Interviewer: The target is the ribosomal processing cysteine protease Prp from a Candidatus Fermentithermobacillaceae bacterium: MVRARLLRKPAAVASGRAVLCGYVVEGHAGHGKHGSDIVCAAVSAISQTILFALQDILGESEVECRVEEGDMRVCIAPDKAAEEGPKALLKAFELGMRSIAHSYPQSVRIDDTGH

The starting binder is a nanobody, numbered sequentially along its chain: QVQLVESGGGLVQPGGSLRLSCAASGSTFRYNSRGWYRQAPGKQRELVAHILGRSTTVYADSVKGRFTISRDNAKNTVYLQMNSLKPEDTAVYYCNEALFPFLFSDGPPPEGFGSWGQGTQVTVSS

In silico complex, binder last:
């Protein structure tokens, strides 16, 4: 099971409203199970592409990240996440991951509890 | 289109060091990751280390603190410095270039996942 956790925090530039400012992806899709390689490829592609894109537009020092086998964490400052570029990228991550979870509910779960 | 050539493998005693090199020729894509997988006899190919983007790195738990991946963009070459080598590090080490390392899977990457070098043997024995 892969778990994708959406990170939301208050942003001053959004009048204290919570904004999507990062994500955590953890776990493993089942080896040899139906569709597991497709799920792993899709999760890897979305999570790593969004990380790279955030680093490219903000610079690596503005993006907190840890990338390990089966454990990825990406976070940026909430006020940066409210800017149009980073905001669009994080929205793309959310939509992509929710689409994968919808299509493969036995393999991917979304956790959007505001942590 | 991209061709990957590994070098630096060999026989080494436990506790020793080796430095693997992976030189790329042909057409590369600047956003691709490059790094190393390994395969021991009778085992599945497993991730060792990759470098993504400019400086983001990923390591397998079994090699953290002992192995260091680095990139020389001028030479289009990626290096794997392997220190404190152990017998369980014995394997064929394959250079890989792909959009991303294959994460969140208990199994090996699927057939045709990116580009692969020919492999270089690393043997750690007394």
């Amino acid at each position: 099971m892969v778990r994708a956790r959406l990170l939301r925090k208050p942003a001053a530039v959004a009048s204290g409203r919570a904004v999507l400012c990062g994500y955590v992806v953890e776990g493993h899709a089942g080896h040899g199970k139906h569709g597991s390689d497709i799920v792993c490829a899709a999760v890897s592609a979305i999570s790593q592409t969004i990380l790279f894109a955030l680093q490219d537009i903000l610079g690596e020092s503005e993006v907190e990240c840890r990338v390990e086998e089966g454990d990825m964490r990406v976070c940026i400052a909430p006020d940066k996440a409210a800017e149009e570029g980073p905001k669009a990228l994080l929205k793309a991550f959310e939509l992509g991951m929710r689409s994968i979870a919808h299509s493969y509910p036995q393999s991917v779960r979304i956790d959007d509890t505001g942590h | 289109q991209v061709q990957l050539v590994e070098s630096g493998g060999g026989l080494v005693q436990p506790g020793g060091s080796l430095r693997l090199s992976c030189a790329a020729s042909g057409s590369t894509f600047r956003y691709n990751s490059r790094g190393w997988y390994r395969q021991a006899p009778g085992k599945q190919r497993e991730l060792v280390a990759h470098i993504l983007g400019r400086s983001t790195t990923v390591y397998a738990d079994s090699v953290k603190g002992r192995f260091t991946i680095s990139r020389d963009n001028a030479k289009n070459t990626v290096y794997l410095q392997m220190n404190s080598l152990k017998p369980e590090d014995t394997a064929v080490y394959y250079c890989n270039e792909a959009l991303f390392p294959f994460l969140f899977s208990d199994g090996p990457p699927p057939e045709g996942f990116g580009s692969w070098g020919q492999g270089t043997q690393v043997t750690v024995s007394s």

Where do they meet?

Designer: The binder's CDR3 loop lies along the target helix running through Cys40, Ser44 and Gln48, reaching Val25 and the loops around Ala29 and Gly70. CDR2 meets the target around Gln55, Glu60 and Val67. All structures and binding effects here are computed predictions, not laboratory measurements.

Interviewer: Does proline in place of the binder's Phe104 strengthen binding?

Designer: No, predicted binding is far weaker than for the parent, meaning the best design so far. Phe104 rests against the target's Val25, Val43, Ser44 and Gly70, and its backbone hydrogen bonds to Ala29. Proline has neither the large ring nor a backbone NH, which may be why no reliable pose emerges.

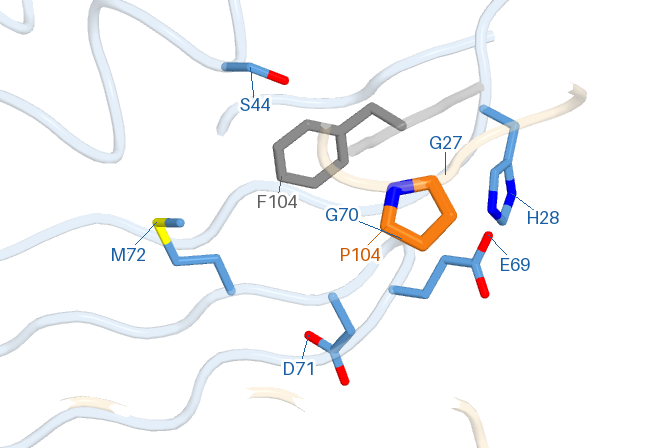
Proline in place of Phe104, overlaid on the parent's pose near Gly27, Ser44 and Gly70, with the old side chain gray, the new orange and target residues blue. Throughout, dashed lines are the polar contacts of just the one model drawn; the text goes by what most predictions agree on, which may be fewer bonds.

Interviewer: Does it bind better with glutamine in place of Gly53, isoleucine in place of Phe104 and glycine in place of Ser105?

Designer: No, it is predicted to be far worse. The ring at 104 goes, as does the side chain touching the target's Cys40, but without a dependable pose I can't apportion blame.

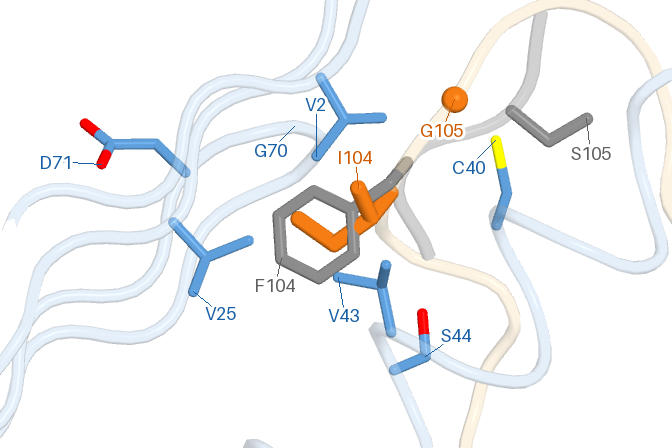
Isoleucine in place of Phe104 and glycine in place of Ser105, near the target's Val25, Cys40 and Val43.

Interviewer: How does binding shift, if at all, with asparagine in place of Tyr31, leucine in place of Phe100 and tryptophan in place of Phe102?

Designer: Downward, in the prediction. Phe100 covers the target's Ser44, Ala45 and Gln48, while leucine reaches only Gln48. Tryptophan keeps the old contacts with Asp37, Cys40 and Ala41, and position 31 only grazes the target either way. Reduced helix coverage is a plausible cause.

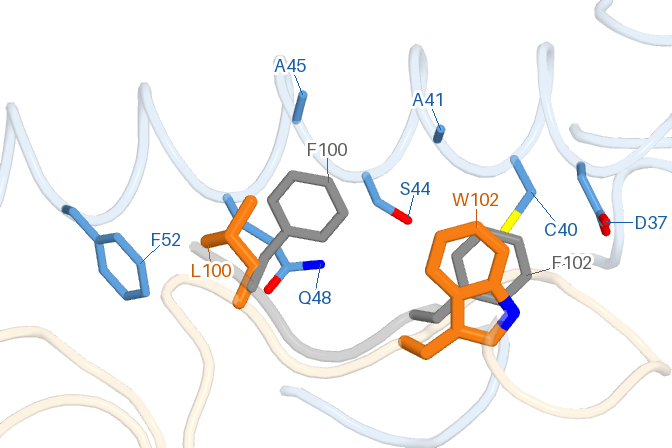
Leucine in place of Phe100 and tryptophan in place of Phe102, near the target's Cys40, Ser44 and Gln48.

Interviewer: How does phenylalanine in place of Asp106 stack up against the parent?

Designer: Roughly level in modelled binding. Both side chains lean on the target's His28, so neither charge nor a ring seems decisive here.

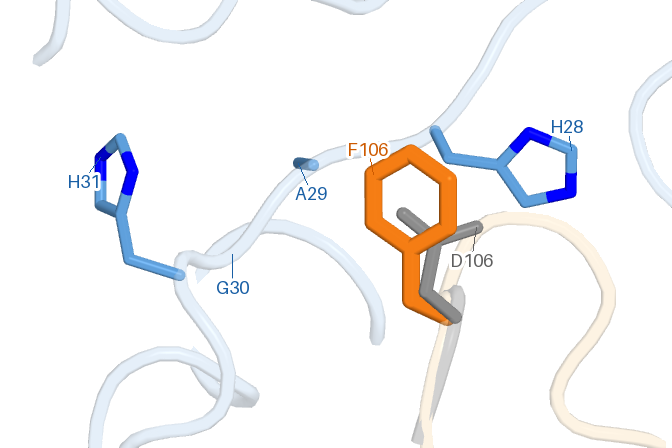
Phenylalanine in place of Asp106, near the target's His28 and His31.

Interviewer: Do glutamate in place of Phe100, leucine in place of Phe104 and serine in place of Asp106 strengthen binding?

Designer: No, computed binding gets weaker. Glutamate hydrogen bonds to the target's Ser44 but leaves Ala45. Leucine keeps Ala29 and Val43 but misses Val25 and Gly70, and serine only brushes His28 and His31. New polar bonds apparently don't repay the lost aromatic packing.

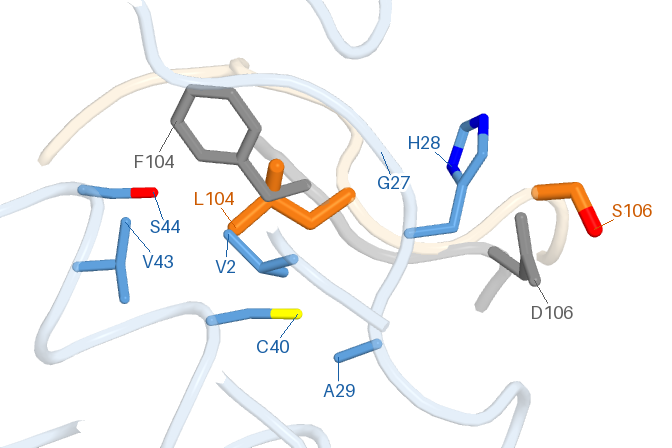
Leucine in place of Phe104 and serine in place of Asp106, near the target's His28, Ala29 and Val43.

Interviewer: Is binding better with serine in place of Phe100, valine in place of Phe104 and glutamine in place of Asp106?

Designer: No, the model has it worse. Serine offers only a backbone bond to the target's Gln48, valine finds no lasting contact, and glutamine bonds to Glu69. The pose moves and CDR2 loses contacts with Glu60 and Val67, suggesting that the two rings help seat the whole binder.

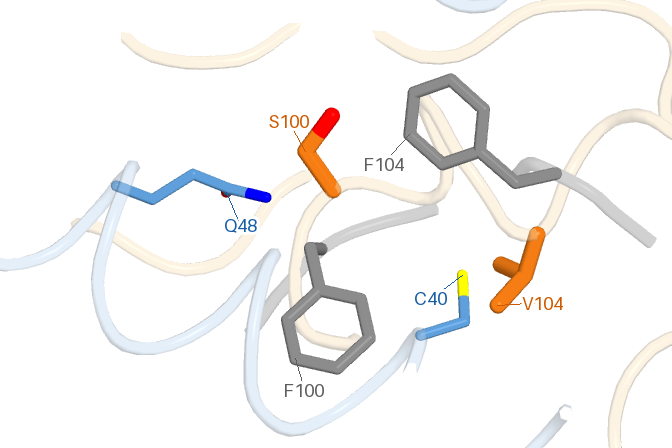
Valine in place of Phe104 and serine in place of Phe100, with the old binder overlaid on the new pose near the target's Cys40 and Gln48.

Interviewer: Does binding shift with valine in place of Leu99?

Designer: No real shift is predicted. Leucine has no consistent target contact, and valine merely skims the target's Phe52.

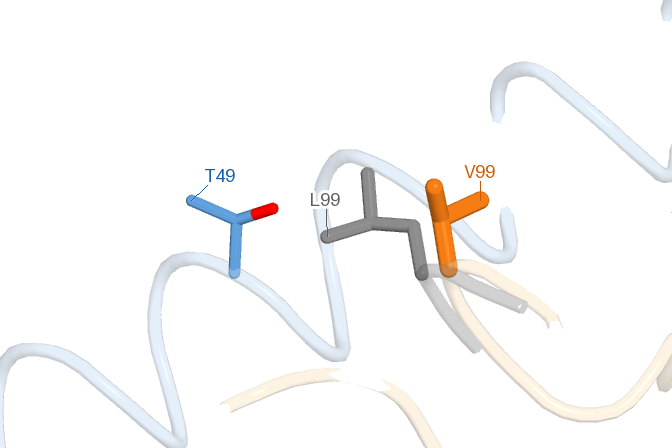
Valine in place of Leu99, near the target's Thr49.

Interviewer: How does the design with threonine in place of Val58, aspartate in place of Leu103 and leucine in place of Phe104 compare?

Designer: It is predicted to fall far behind, with no trustworthy pose. Val58 normally touches the target's Val67 and Glu68, and Leu103's backbone bonds to Ser44. Adding polarity near an acidic stretch while removing the ring at 104 could be too much together.

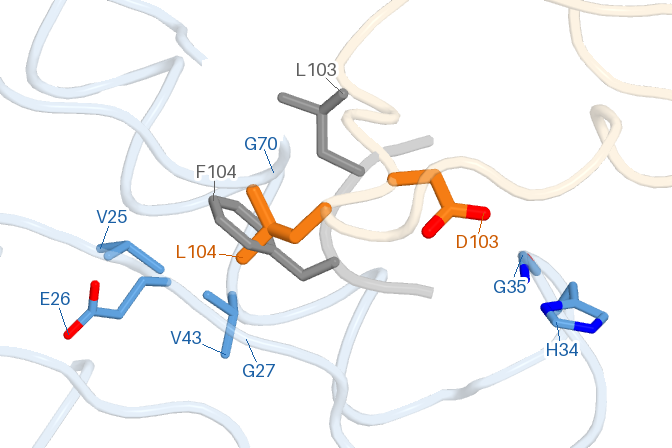
Leucine in place of Phe104 and aspartate in place of Leu103, near the target's Val25, Val43 and Gly70.

Interviewer: Do leucine in place of Gly53, leucine in place of Pro101 and serine in place of Asp106 strengthen binding?

Designer: Yes, predicted binding strengthens, and this becomes the parent. Leu53 packs against the target's Phe52, which glycine hardly reached. Leu101 keeps the backbone bond to Gln48, and Ser106 touches His31 instead of His28. The binder's Leu52 also gains Val67. Extra hydrophobic contact may help, but no single mutation can take the credit.

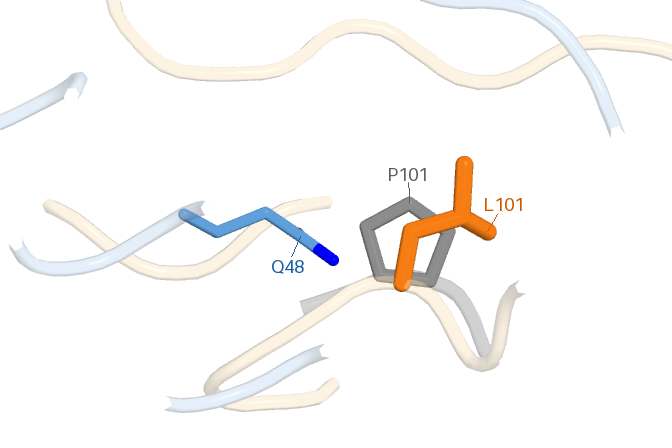
Leucine in place of Pro101, beside the target's Gln48.

Interviewer: Does it bind better with phenylalanine in place of Leu53, asparagine in place of Phe104 and threonine in place of Ser106?

Designer: No, worse by prediction. Phe53 adds contact with the target's Asp56, and Thr106 moves to His28. Asparagine bonds to Gly27's backbone but abandons Val25, Val43, Gly70 and Met72, a largely nonpolar pocket that probably suits an amide poorly.

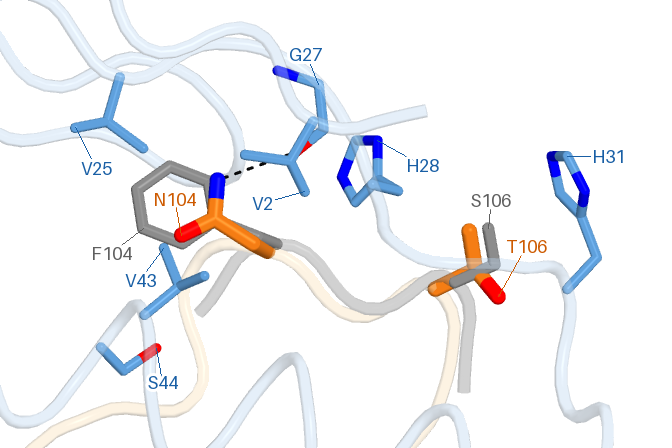
Asparagine in place of Phe104 and threonine in place of Ser106, near the target's Val25, Gly27 and His28.

Interviewer: How does binding shift with alanine in place of Leu99?

Designer: Upward, the model says, so alanine is carried forward. Neither residue holds a steady target contact, but neighbouring Phe100 now reaches the target's Ala41. Perhaps alanine lets the loop settle, where valine isn't small enough.

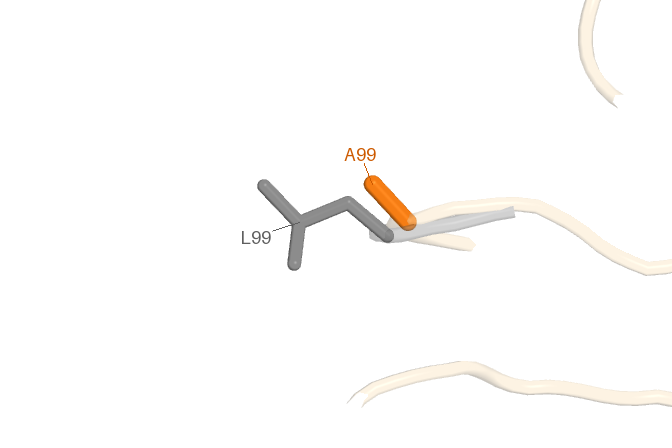
Alanine in place of Leu99, with no target residue close enough to draw.

Interviewer: How do valine in place of Leu101, histidine in place of Ser105 and phenylalanine in place of Pro110 stack up?

Designer: Far behind the parent in computed binding. Valine keeps the bond to the target's Gln48, Phe110 still touches Asp37, and histidine keeps Cys40 while adding a bond to Asp37. The binder's Leu103 and Phe104 lose Glu69, but the contacts don't explain so large a drop.

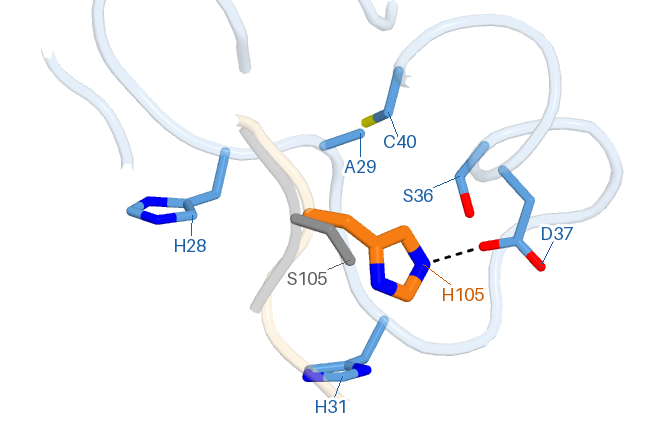
Histidine in place of Ser105, near the target's His31, Asp37 and Cys40.

Interviewer: Do alanine in place of Val58, tryptophan in place of Phe100 and tyrosine in place of Phe102 strengthen binding?

Designer: No, modelled binding weakens. Alanine still touches the target's Val67, tryptophan covers the same helix residues, and tyrosine hydrogen bonds to Asp37. However, the binder's Arg54 loses its salt bridges to Asp56 and Glu60, which may outweigh new bonds from CDR1 to Asp56.

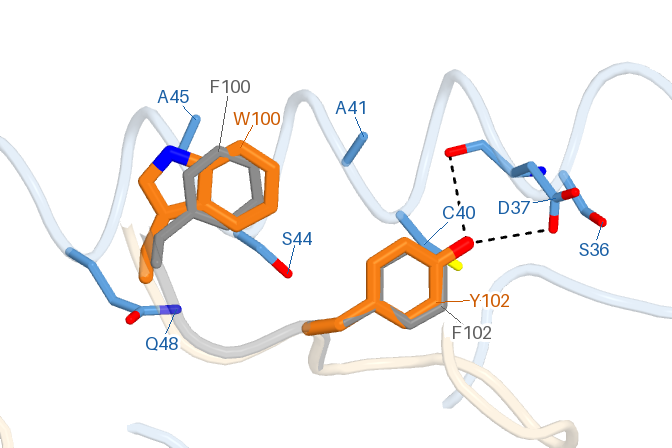
Tyrosine in place of Phe102 and tryptophan in place of Phe100, near the target's Asp37, Ala41 and Gln48.

Interviewer: Is binding better with phenylalanine in place of Leu52, tyrosine in place of Arg54 and tryptophan in place of Leu103?

Designer: No, it is expected to be worse. Position 52 keeps the target's Phe52 and Val67, and tryptophan adds Gly70. Tyrosine hydrogen bonds to Asp56 but cannot replace arginine's charge pairing with Asp56 and Glu60. That loss, and the binder's Thr56 releasing Gln55, may contribute.

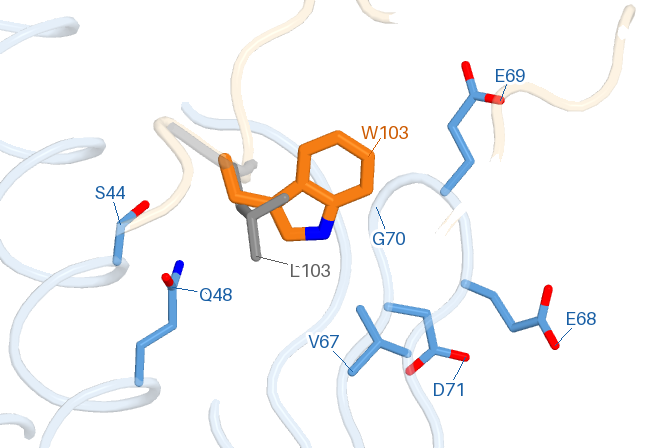
Tryptophan in place of Leu103, near the target's Ser44, Glu69 and Gly70.

Interviewer: How does binding shift with just asparagine in place of Phe104?

Designer: Sharply downward, in the prediction. Asparagine keeps the target's Ala29 and Val43 and gains Val2 and Gly27, but loses Val25, Gly70, Met72 and the backbone bond to Glu69. As a lone mutation, it suggests that hydrogen bonding can't substitute for filling this pocket.

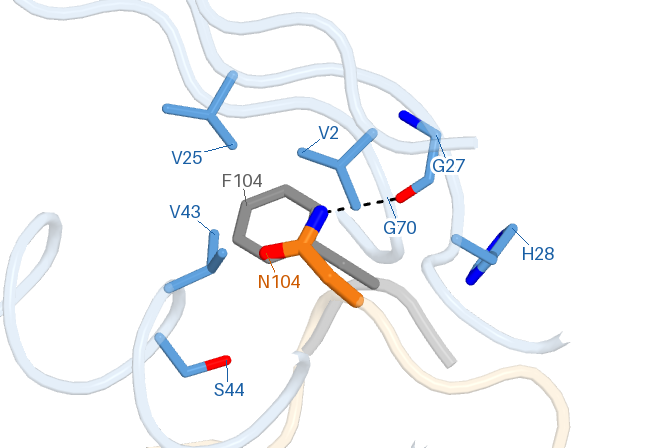
Asparagine in place of Phe104, near the target's Val25, Gly27 and Val43.

Interviewer: How do isoleucine in place of Leu52, glycine in place of Leu53 and glycine in place of Ser106 compare with the parent?

Designer: They come out ahead in predicted binding and are all kept. Isoleucine holds the target's Phe52 and Val67. Gly106 makes a backbone bond to Glu69, where serine only grazed His28, perhaps because glycine bends more freely. Gly53 gives up packing against Phe52 and Arg54 loses its Glu60 salt bridge, so neither appears essential.

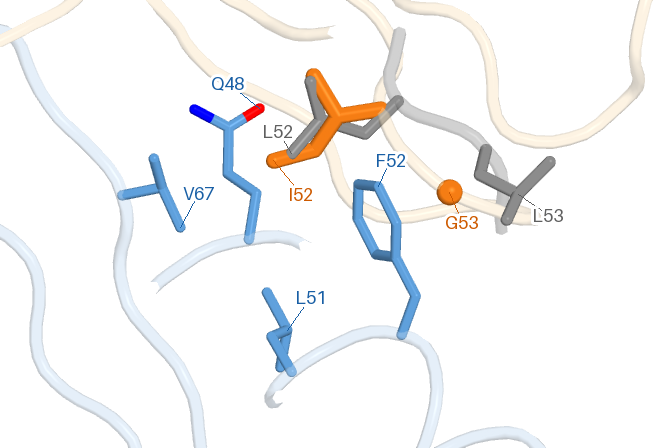
Isoleucine in place of Leu52 and glycine in place of Leu53, near the target's Phe52 and Val67.

Interviewer: Does glycine in place of Phe100 strengthen binding?

Designer: No, computed binding gets far weaker. The ring spans the target's Ala41, Ser44, Ala45 and Gln48, whereas glycine scarcely meets Gln48. The binder's Phe104 also loses Met72 and Glu69, and Ser105 loses Cys40, so the ring probably steadies the loop too.

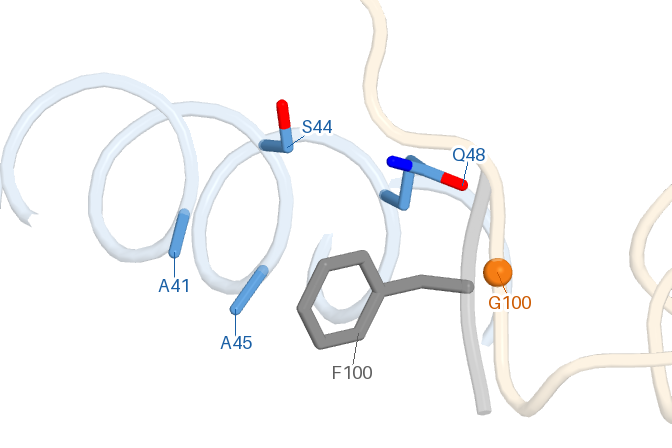
Glycine in place of Phe100, near the target's Ala41, Ser44, Ala45 and Gln48.

Interviewer: Which design is best overall?

Designer: The one with Ile52, Ala99, Leu101 and Gly106, which has a confident modelled interface and is predicted to bind far better than the start: QVQLVESGGGLVQPGGSLRLSCAASGSTFRYNSRGWYRQAPGKQRELVAHIIGRSTTVYADSVKGRFTISRDNAKNTVYLQMNSLKPEDTAVYYCNEAAFLFLFSGGPPPEGFGSWGQGTQVTVSS

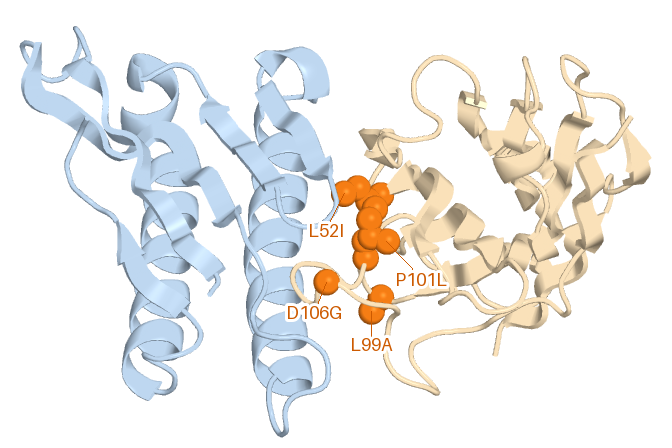
The final complex, with the target pale blue, the binder pale orange and side chains that differ from the start as orange spheres.

Interviewer: What does this target want from a binder?

Designer: The predictions favor phenylalanine at binder position 104, in the pocket of Val25, Val43, Gly70 and Met72, and at 100, across the helix from Ala41 to Gln48. Phe102 covers the target's Asp37, Cys40 and Ala41, though its replacements appear only alongside other mutations. CDR3's backbone supplies bonds to the target's Ala29, Ser44, Gln48 and Glu69, with alanine favored at 99 and glycine fitting at 106.

In CDR2, they favor aliphatic side chains at 52 and 58 against the target's Phe52 and Val67, with Arg54, Ser55 and Thr56 facing the polar patch around Gln55 and Glu60. Above all, they argue against shrinking the rings at 100 and 104 or trading their packing for hydrogen bonds.